A nanobody against a Nonomuraea PH domain-containing protein

A tryptophan on one of the target's loops sits among side chains from the nanobody's framework and all three CDRs. The target is a PH domain-containing protein from Nonomuraea, possibly just one domain of it. Every structure and binding effect here is computed, a judgment from a model's scoring of the interface rather than a measurement.

Target sequence: METDTVMDARAWLELLRGELAERGWDAEIRSIRARPHLWIVNPDDRKLNGMVAAQGDHYRWTWGPVLGRAGNVHGVSDKILHVLRGVS

Starting nanobody: QVQLVESVGGLVQPGDSLRLSCAASGPTDNITNTAWFRQVPGKEREFVSHIHVAGIANYADSVEGRFTISRDSAKRTVYLQMNTLAPEDTAAYYCAAQILTDTDSRFPDPTESWGQGTLVTVSS

Here is the predicted structure of the unmutated complex.
Amino acid sequence: METDTVMDARAWLELLRGELAERGWDAEIRSIRARPHLWIVNPDDRKLNGMVAAQGDHYRWTWGPVLGRAGNVHGVSDKILHVLRGVS
Amino acid sequence: QVQLVESVGGLVQPGDSLRLSCAASGPTDNITNTAWFRQVPGKEREFVSHIHVAGIANYADSVEGRFTISRDSAKRTVYLQMNTLAPEDTAAYYCAAQILTDTDSRFPDPTESWGQGTLVTVSS
């Protein structure tokens, strides 16, 4: 029987947090209305910030579009850093 | 406390354009993100568009290419230019802002302020 290990939203967000930490960005998981979110703040400019949620097998901005598949943590991290650093 | 006031919406025909504004008053210097959401009665509020204080904008797939969000810092106002409107765009439109309650904390908590909403009707 192929029994998938279904990761919950917090587990997906911990993976993303770890990837961002590898790249020098610290982030914090916050619960909002019992749902976990990853709060990400640009360490050089606190005005550049955002929250990410995990929905199903995707990450998305809470105020924005889908970021990408949860399995592609590195690619999702690239998009987050592109946005929160300003322009590419 | 930040207060947000949306412009008057309207009744328009398919294909028309309409520009909404969201004027902020109060201690607005700590606003970091502003967004537009919309809601059809009986349905969940949905994301429309968002702009960071740095000017970076994002859009829902359903409006990308038709709607443009912009910010005028001097007037403390965010605009939503809505082009090529269709009946599916009929909704109450709300602006919202995230305000960074700045402290010495590394991760200061954001707060939210919401406008009262404005009705946009696109006749069929």

Numbering runs sequentially along each chain, without an antibody scheme. The tryptophan is target Trp63. CDR1 and CDR2 also meet target Lys47 and Asn49, while CDR3 reaches Arg46 and the strands carrying Arg30, Trp39 and Val41. Each variant is built on the current lead, initially the starting nanobody, and compared with it.

Replacing Pro108 with Leu and Asp109 with Glu, both in CDR3, is predicted to weaken binding. The proline's backbone hydrogen-bonds to target Trp39, and the aspartate forms a salt bridge with target Arg30. The variant cannot be placed reliably. Glutamate keeps the charge, so lost proline rigidity is a plausible cause, though the two are not separated.

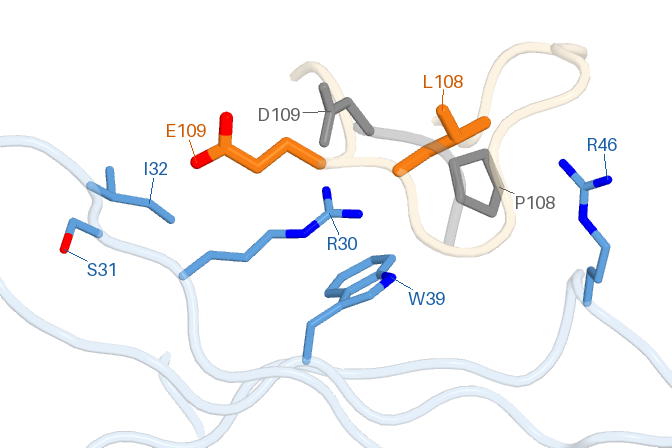
Pro108 to Leu and Asp109 to Glu near target Arg30, Trp39 and Arg46, with old side chains gray, new ones orange and target residues blue. Here and below, any dashes link polar atoms that lie close in one sampled model; the text counts only contacts that most of the models share.

Ala35 to Val in CDR1, with Tyr59 to Arg in CDR2, ranks far worse. Ala35 lies against target Trp63, whereas Tyr59 only grazes target Pro65. No dependable binding mode emerges. A branched side chain may crowd the tryptophan, although the new charge could also contribute.

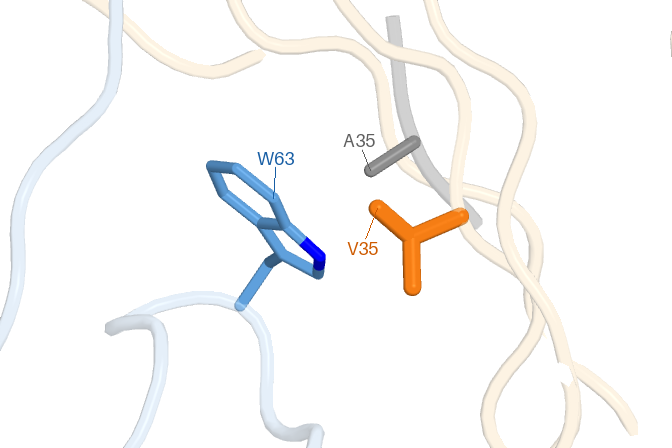
Ala35 to Val beside target Trp63.

Ala35 to Ile with Phe107 to Arg comes out far behind in the prediction, again without a settled pose. In the lead, Phe107 of CDR3 lies across target Asp26, Ala27, Glu28, Trp39 and Val41, and its backbone hydrogen-bonds to Arg30. Either added bulk at 35 or a charge in this partly hydrophobic patch could be responsible.

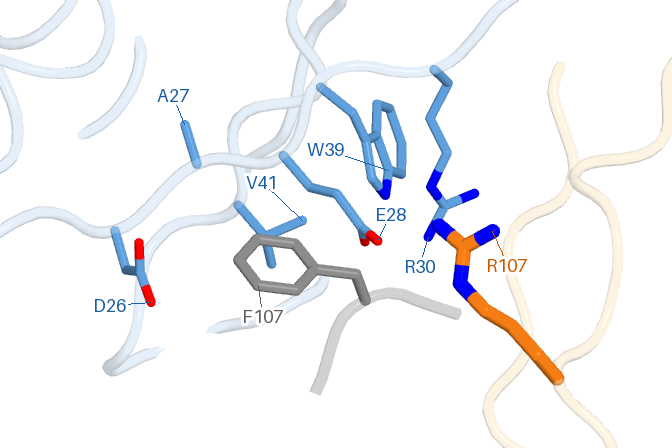
Phe107 to Arg, laid onto the earlier pose, with target Asp26, Glu28, Trp39 and Val41.

Arg106 to Ile and Asp109 to Tyr together leave the ranking about the same. Their salt bridges, to target Asp26 and Arg30 respectively, disappear. The isoleucine merely brushes target Arg46, but the tyrosine rests against target Arg30, Ile32, His37, Trp39 and Met51 and hydrogen-bonds to His37. New packing may offset the losses, or the bridges may be worth little. The lead is unchanged.

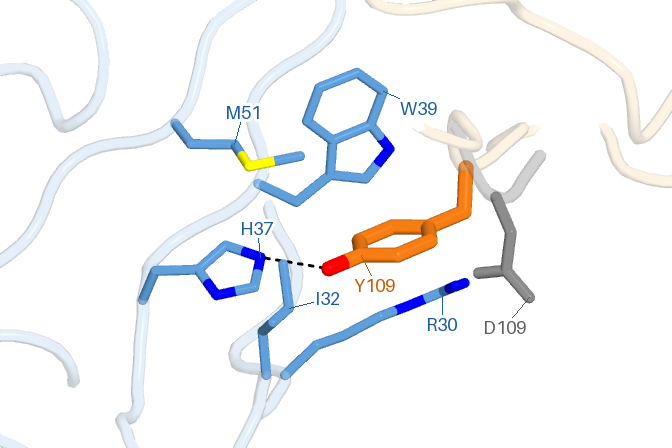
Asp109 to Tyr among target Arg30, Ile32, His37, Trp39 and Met51.

Asn58 to Leu in CDR2, with Thr103 to Ile in CDR3, is predicted to strengthen binding. Leucine keeps the asparagine's contact with target Pro65 and adds Trp61, both rings suited to a nonpolar partner. Where Thr103 hardly reached target Arg46, Ile103 makes a backbone hydrogen bond to it, and nanobody His50 gains one to the backbone of target Trp63. The credit cannot be divided, and both replacements enter the current lead.

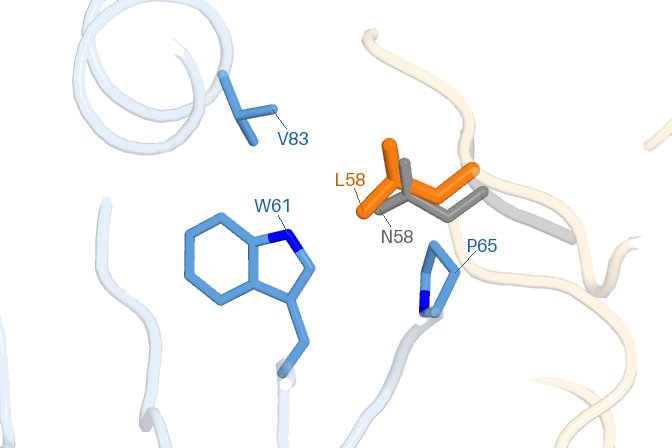
Asn58 to Leu near target Trp61, Pro65 and Val83.

Thr32 to Ile in CDR1 is inferior by the score. Both side chains rest on target Lys47, but neighboring Asn33 loses its hydrogen bond to target Asn49, and Ile56 of CDR2 leaves target Gly86. The threonine's hydroxyl may help hold CDR1 in position.

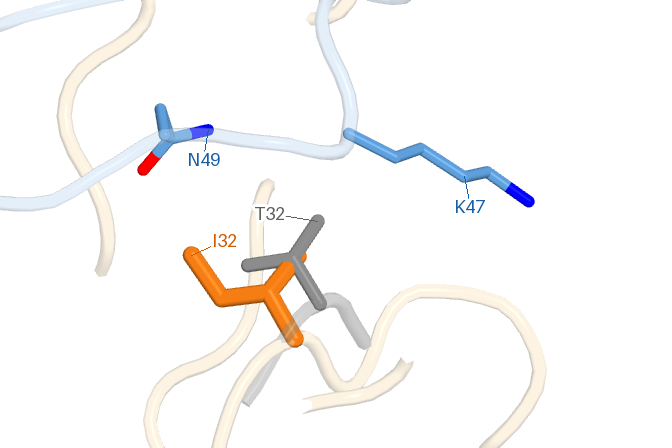
Thr32 to Ile near target Lys47 and Asn49.

Ala96 to Gly, at the base of CDR3, makes no real difference to predicted binding and is not kept. Removing the methyl group leaves little contact with target Trp63, but nanobody Trp114 now meets that ring, perhaps compensating.

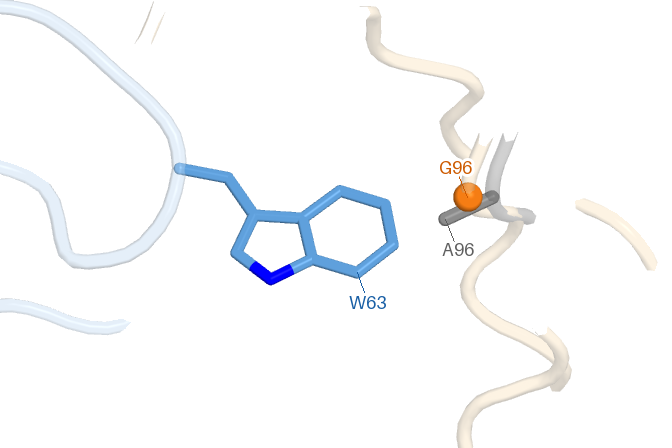
Ala96 to Gly beside target Trp63.

Val53 to Ser in CDR2 ranks level with the current lead, which stays. Serine gives up most of the valine's packing on target Lys47, while the backbone hydrogen bond to target Arg46 passes from Ile103 to Arg106. The valine's contact appears to contribute little.

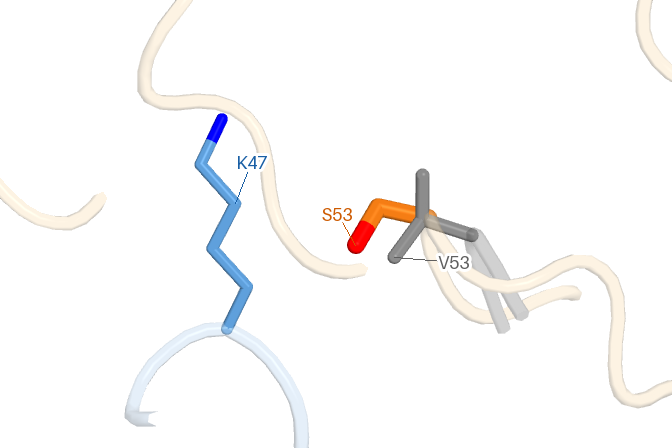
Val53 to Ser beside target Lys47.

Ala35 to Leu with Ile56 to Val is predicted to diminish binding sharply. The lead's Ile56 covers target Val83 and Gly86, and Ala35 abuts target Trp63; the variant's placement is too uncertain to read. Shortening the isoleucine is the milder change, so crowding at 35 is the likelier cause.

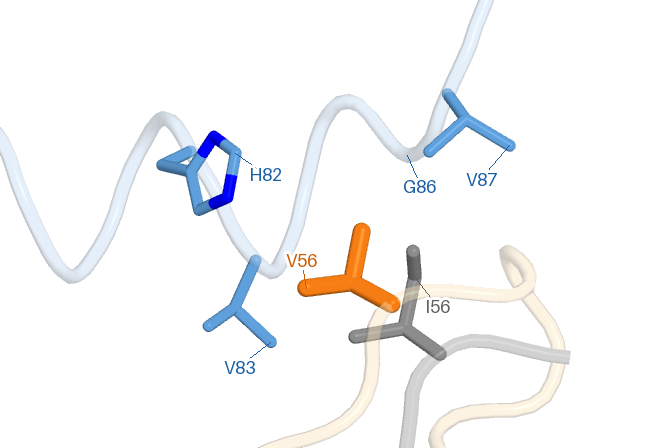
Ile56 to Val near target His82, Val83, Gly86 and Val87.

Thr32 to Val ranks worse. Packing on target Lys47 survives, yet Asn33 again loses its hydrogen bond to target Asn49. Valine has nearly threonine's shape, so the missing hydroxyl would explain both this and the isoleucine result better than size does.

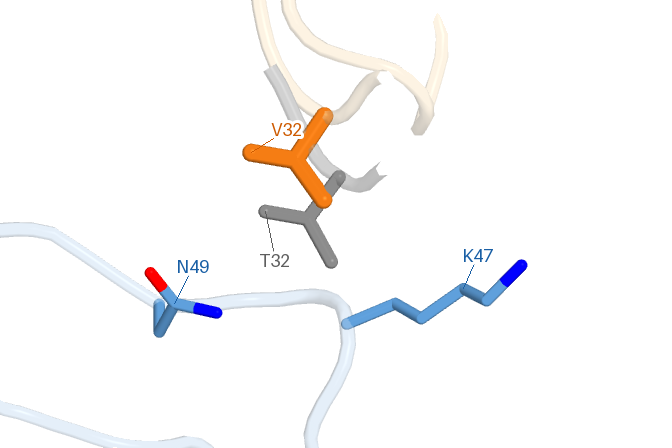
Thr32 to Val near target Lys47 and Asn49.

Ala35 to Val with Arg106 to Leu is far inferior by the score. There is no trustworthy pose to compare with the lead, where Ala35 touches target Trp63 and Arg106 pairs with target Asp26. Since an earlier variant tolerated losing that arginine, suspicion falls mainly on the valine.

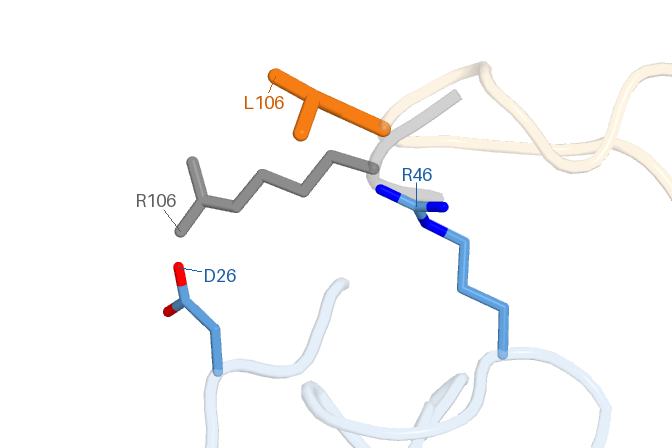
Arg106 to Leu, laid onto the earlier pose, near target Asp26 and Arg46.

Asp104 to Gln in CDR3 leaves predicted binding essentially unchanged and is set aside. Both residues only skim target Arg46, so the negative charge seems to do little here. Nanobody Leu100 loses contact with target Trp39 at no evident cost.

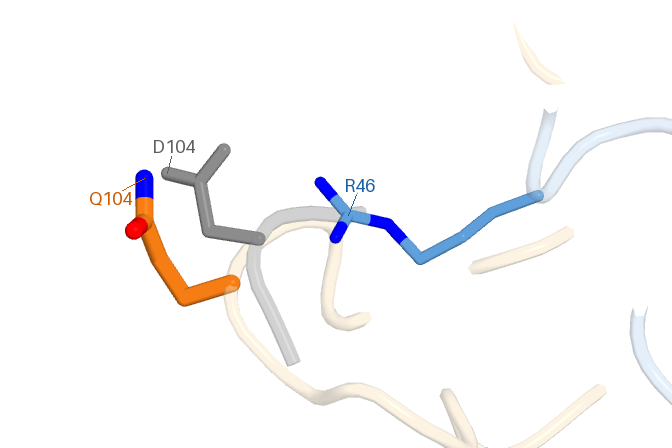
Asp104 to Gln near target Arg46.

Leu58 to Ser with Phe107 to Leu comes out about even in the prediction, and the lead stands. Serine retains target Pro65 but loses Trp61, and His50 no longer bonds to the backbone of target Trp63. Leu107 keeps target Asp26, Ala27 and Val41, giving up Glu28, Trp39 and the backbone bond to Arg30. The contacts do not explain why these losses cost so little.

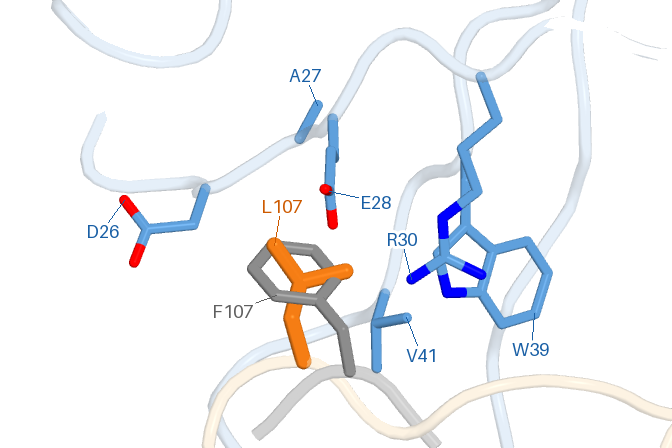
Phe107 to Leu among target Asp26, Ala27, Glu28, Trp39 and Val41.

Pro110 to Lys in CDR3 is predicted to boost binding. Like the proline, lysine lies against target Trp39, but it also hydrogen-bonds to target Asn49. Nanobody Asn33 gives up its contacts with target Asn49 and Trp63, and Leu100 trades target Trp39 for Lys47. A long aliphatic stem with a polar tip seems to suit an aromatic ring next to an amide. This variant becomes the current lead.

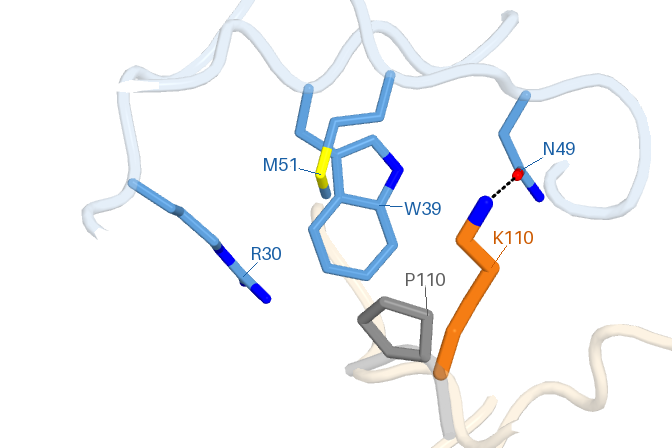
Pro110 to Lys near target Trp39, Asn49 and Met51.

Gln98 to Phe with Lys110 to Ile, both in CDR3, ranks far worse and yields no convincing complex. Gln98 normally borders target Trp63, where a rigid ring may not fit, and isoleucine cannot make the lysine's hydrogen bond to target Asn49. Either could matter.

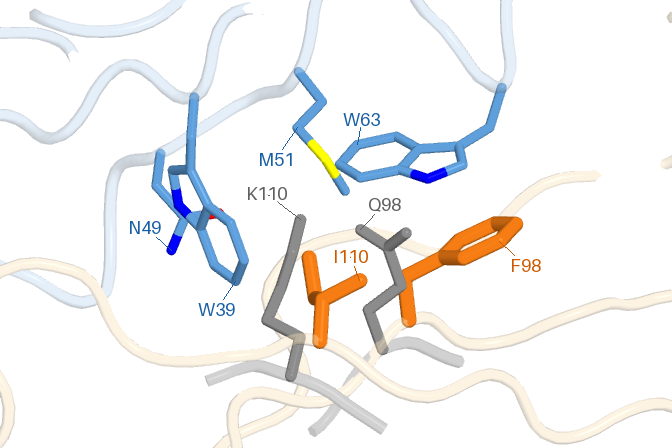
Gln98 to Phe and Lys110 to Ile with target Trp39, Asn49 and Trp63.

Ala35 to Ser, on its own, is predicted to weaken binding greatly. Unlike alanine, serine keeps no consistent contact with target Trp63 or anything else on the target. His50 swaps its hydrogen bond to that residue's backbone for packing, and Leu58 leaves target Trp61 and Pro65 for Trp63. Together with the valine, isoleucine and leucine variants, this suggests a tight space that accepts a methyl group but neither more bulk nor a hydroxyl.

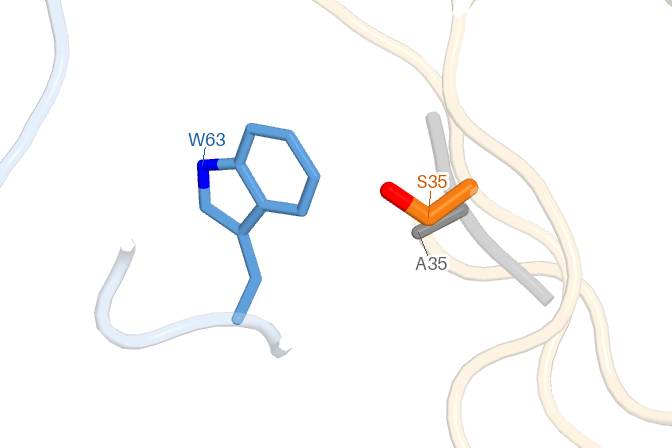
Ala35 to Ser beside target Trp63.

Ala96 to Thr with Ile103 to Pro comes out behind in the prediction. Threonine still touches target Trp63, which nanobody Asn33 now rejoins, and proline, like isoleucine in this lead, scarcely reaches target Arg46. The contacts offer no clear explanation; crowding near the tryptophan and a constrained CDR3 are both possible.

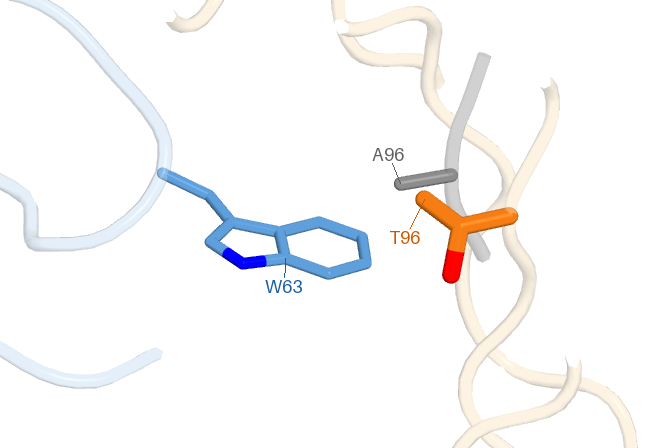
Ala96 to Thr beside target Trp63.

His52 to Asn in CDR2 is far superior by the score. Histidine hydrogen-bonds to the backbone of target Asn49, whereas asparagine bonds to the backbone of Val83, in a target helix. Nanobody Asn33 now engages Asn49 again, backbone included, and Val53 gains target Leu48. The smaller amide probably leaves room for Asn33 while finding a partner of its own. The replacement joins the current lead.

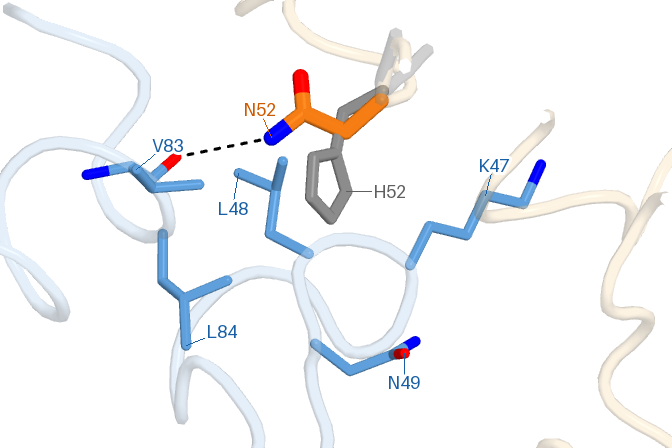
His52 to Asn near target Leu48, Asn49 and Val83.

Asp109 to Gly ranks about the same and is not adopted. The salt bridge to target Arg30 goes, and glycine makes no lasting contact in its place. As with the earlier tyrosine, the charge pair looks dispensable.

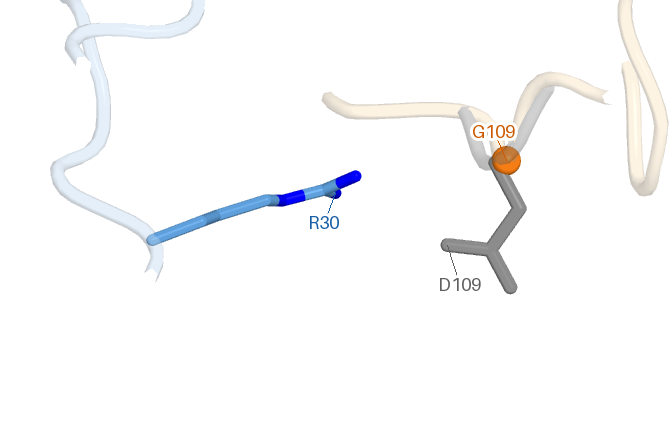
Asp109 to Gly near target Arg30.

The best design carries His52 to Asn, Asn58 to Leu, Thr103 to Ile and Pro110 to Lys. It ranks far better than the start, and its interface is predicted with confidence.

Final nanobody: QVQLVESVGGLVQPGDSLRLSCAASGPTDNITNTAWFRQVPGKEREFVSHINVAGIALYADSVEGRFTISRDSAKRTVYLQMNTLAPEDTAAYYCAAQILTDIDSRFPDKTESWGQGTLVTVSS

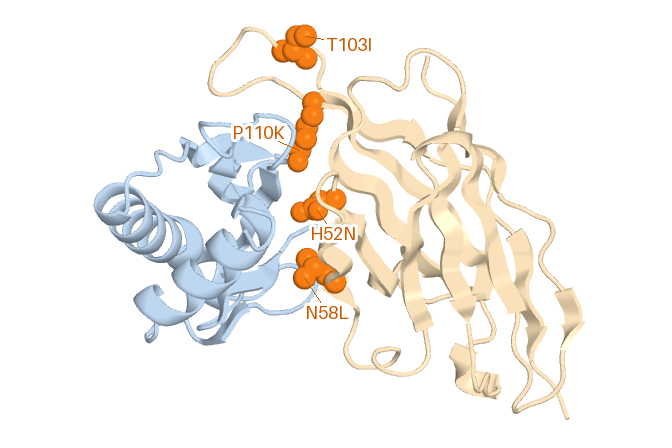
The final complex, target pale blue and nanobody pale orange, with side chains that differ from the start as orange spheres.

The predictions favor a close fit around target Trp63, supplied by nanobody Ala35, Phe37, Phe47, Ala96, Gln98 and Glu112, with His50 bonding to its backbone. Alanine at 35 is the clearest preference, and a small residue at 96 looks prudent. Beside this core they favor specific hydrogen bonds: Asn52 to the backbone of target Val83, and Asn33 and Lys110 to target Asn49, with the hydroxyl-bearing Thr32 retained.

Nonpolar residues suit the flanks, with Ile56 near target Val83, Leu58 on target Trp61 and Pro65, and Phe107 near target Val41, though serine at 58 with leucine at 107 is tolerated. The salt bridges from Arg106 and Asp109 appear optional. The predictions disfavor bulk or polarity at 35 and nonpolar replacements at 32 and, on the weaker evidence of paired replacements, a ring at 98 or the loss of Pro108.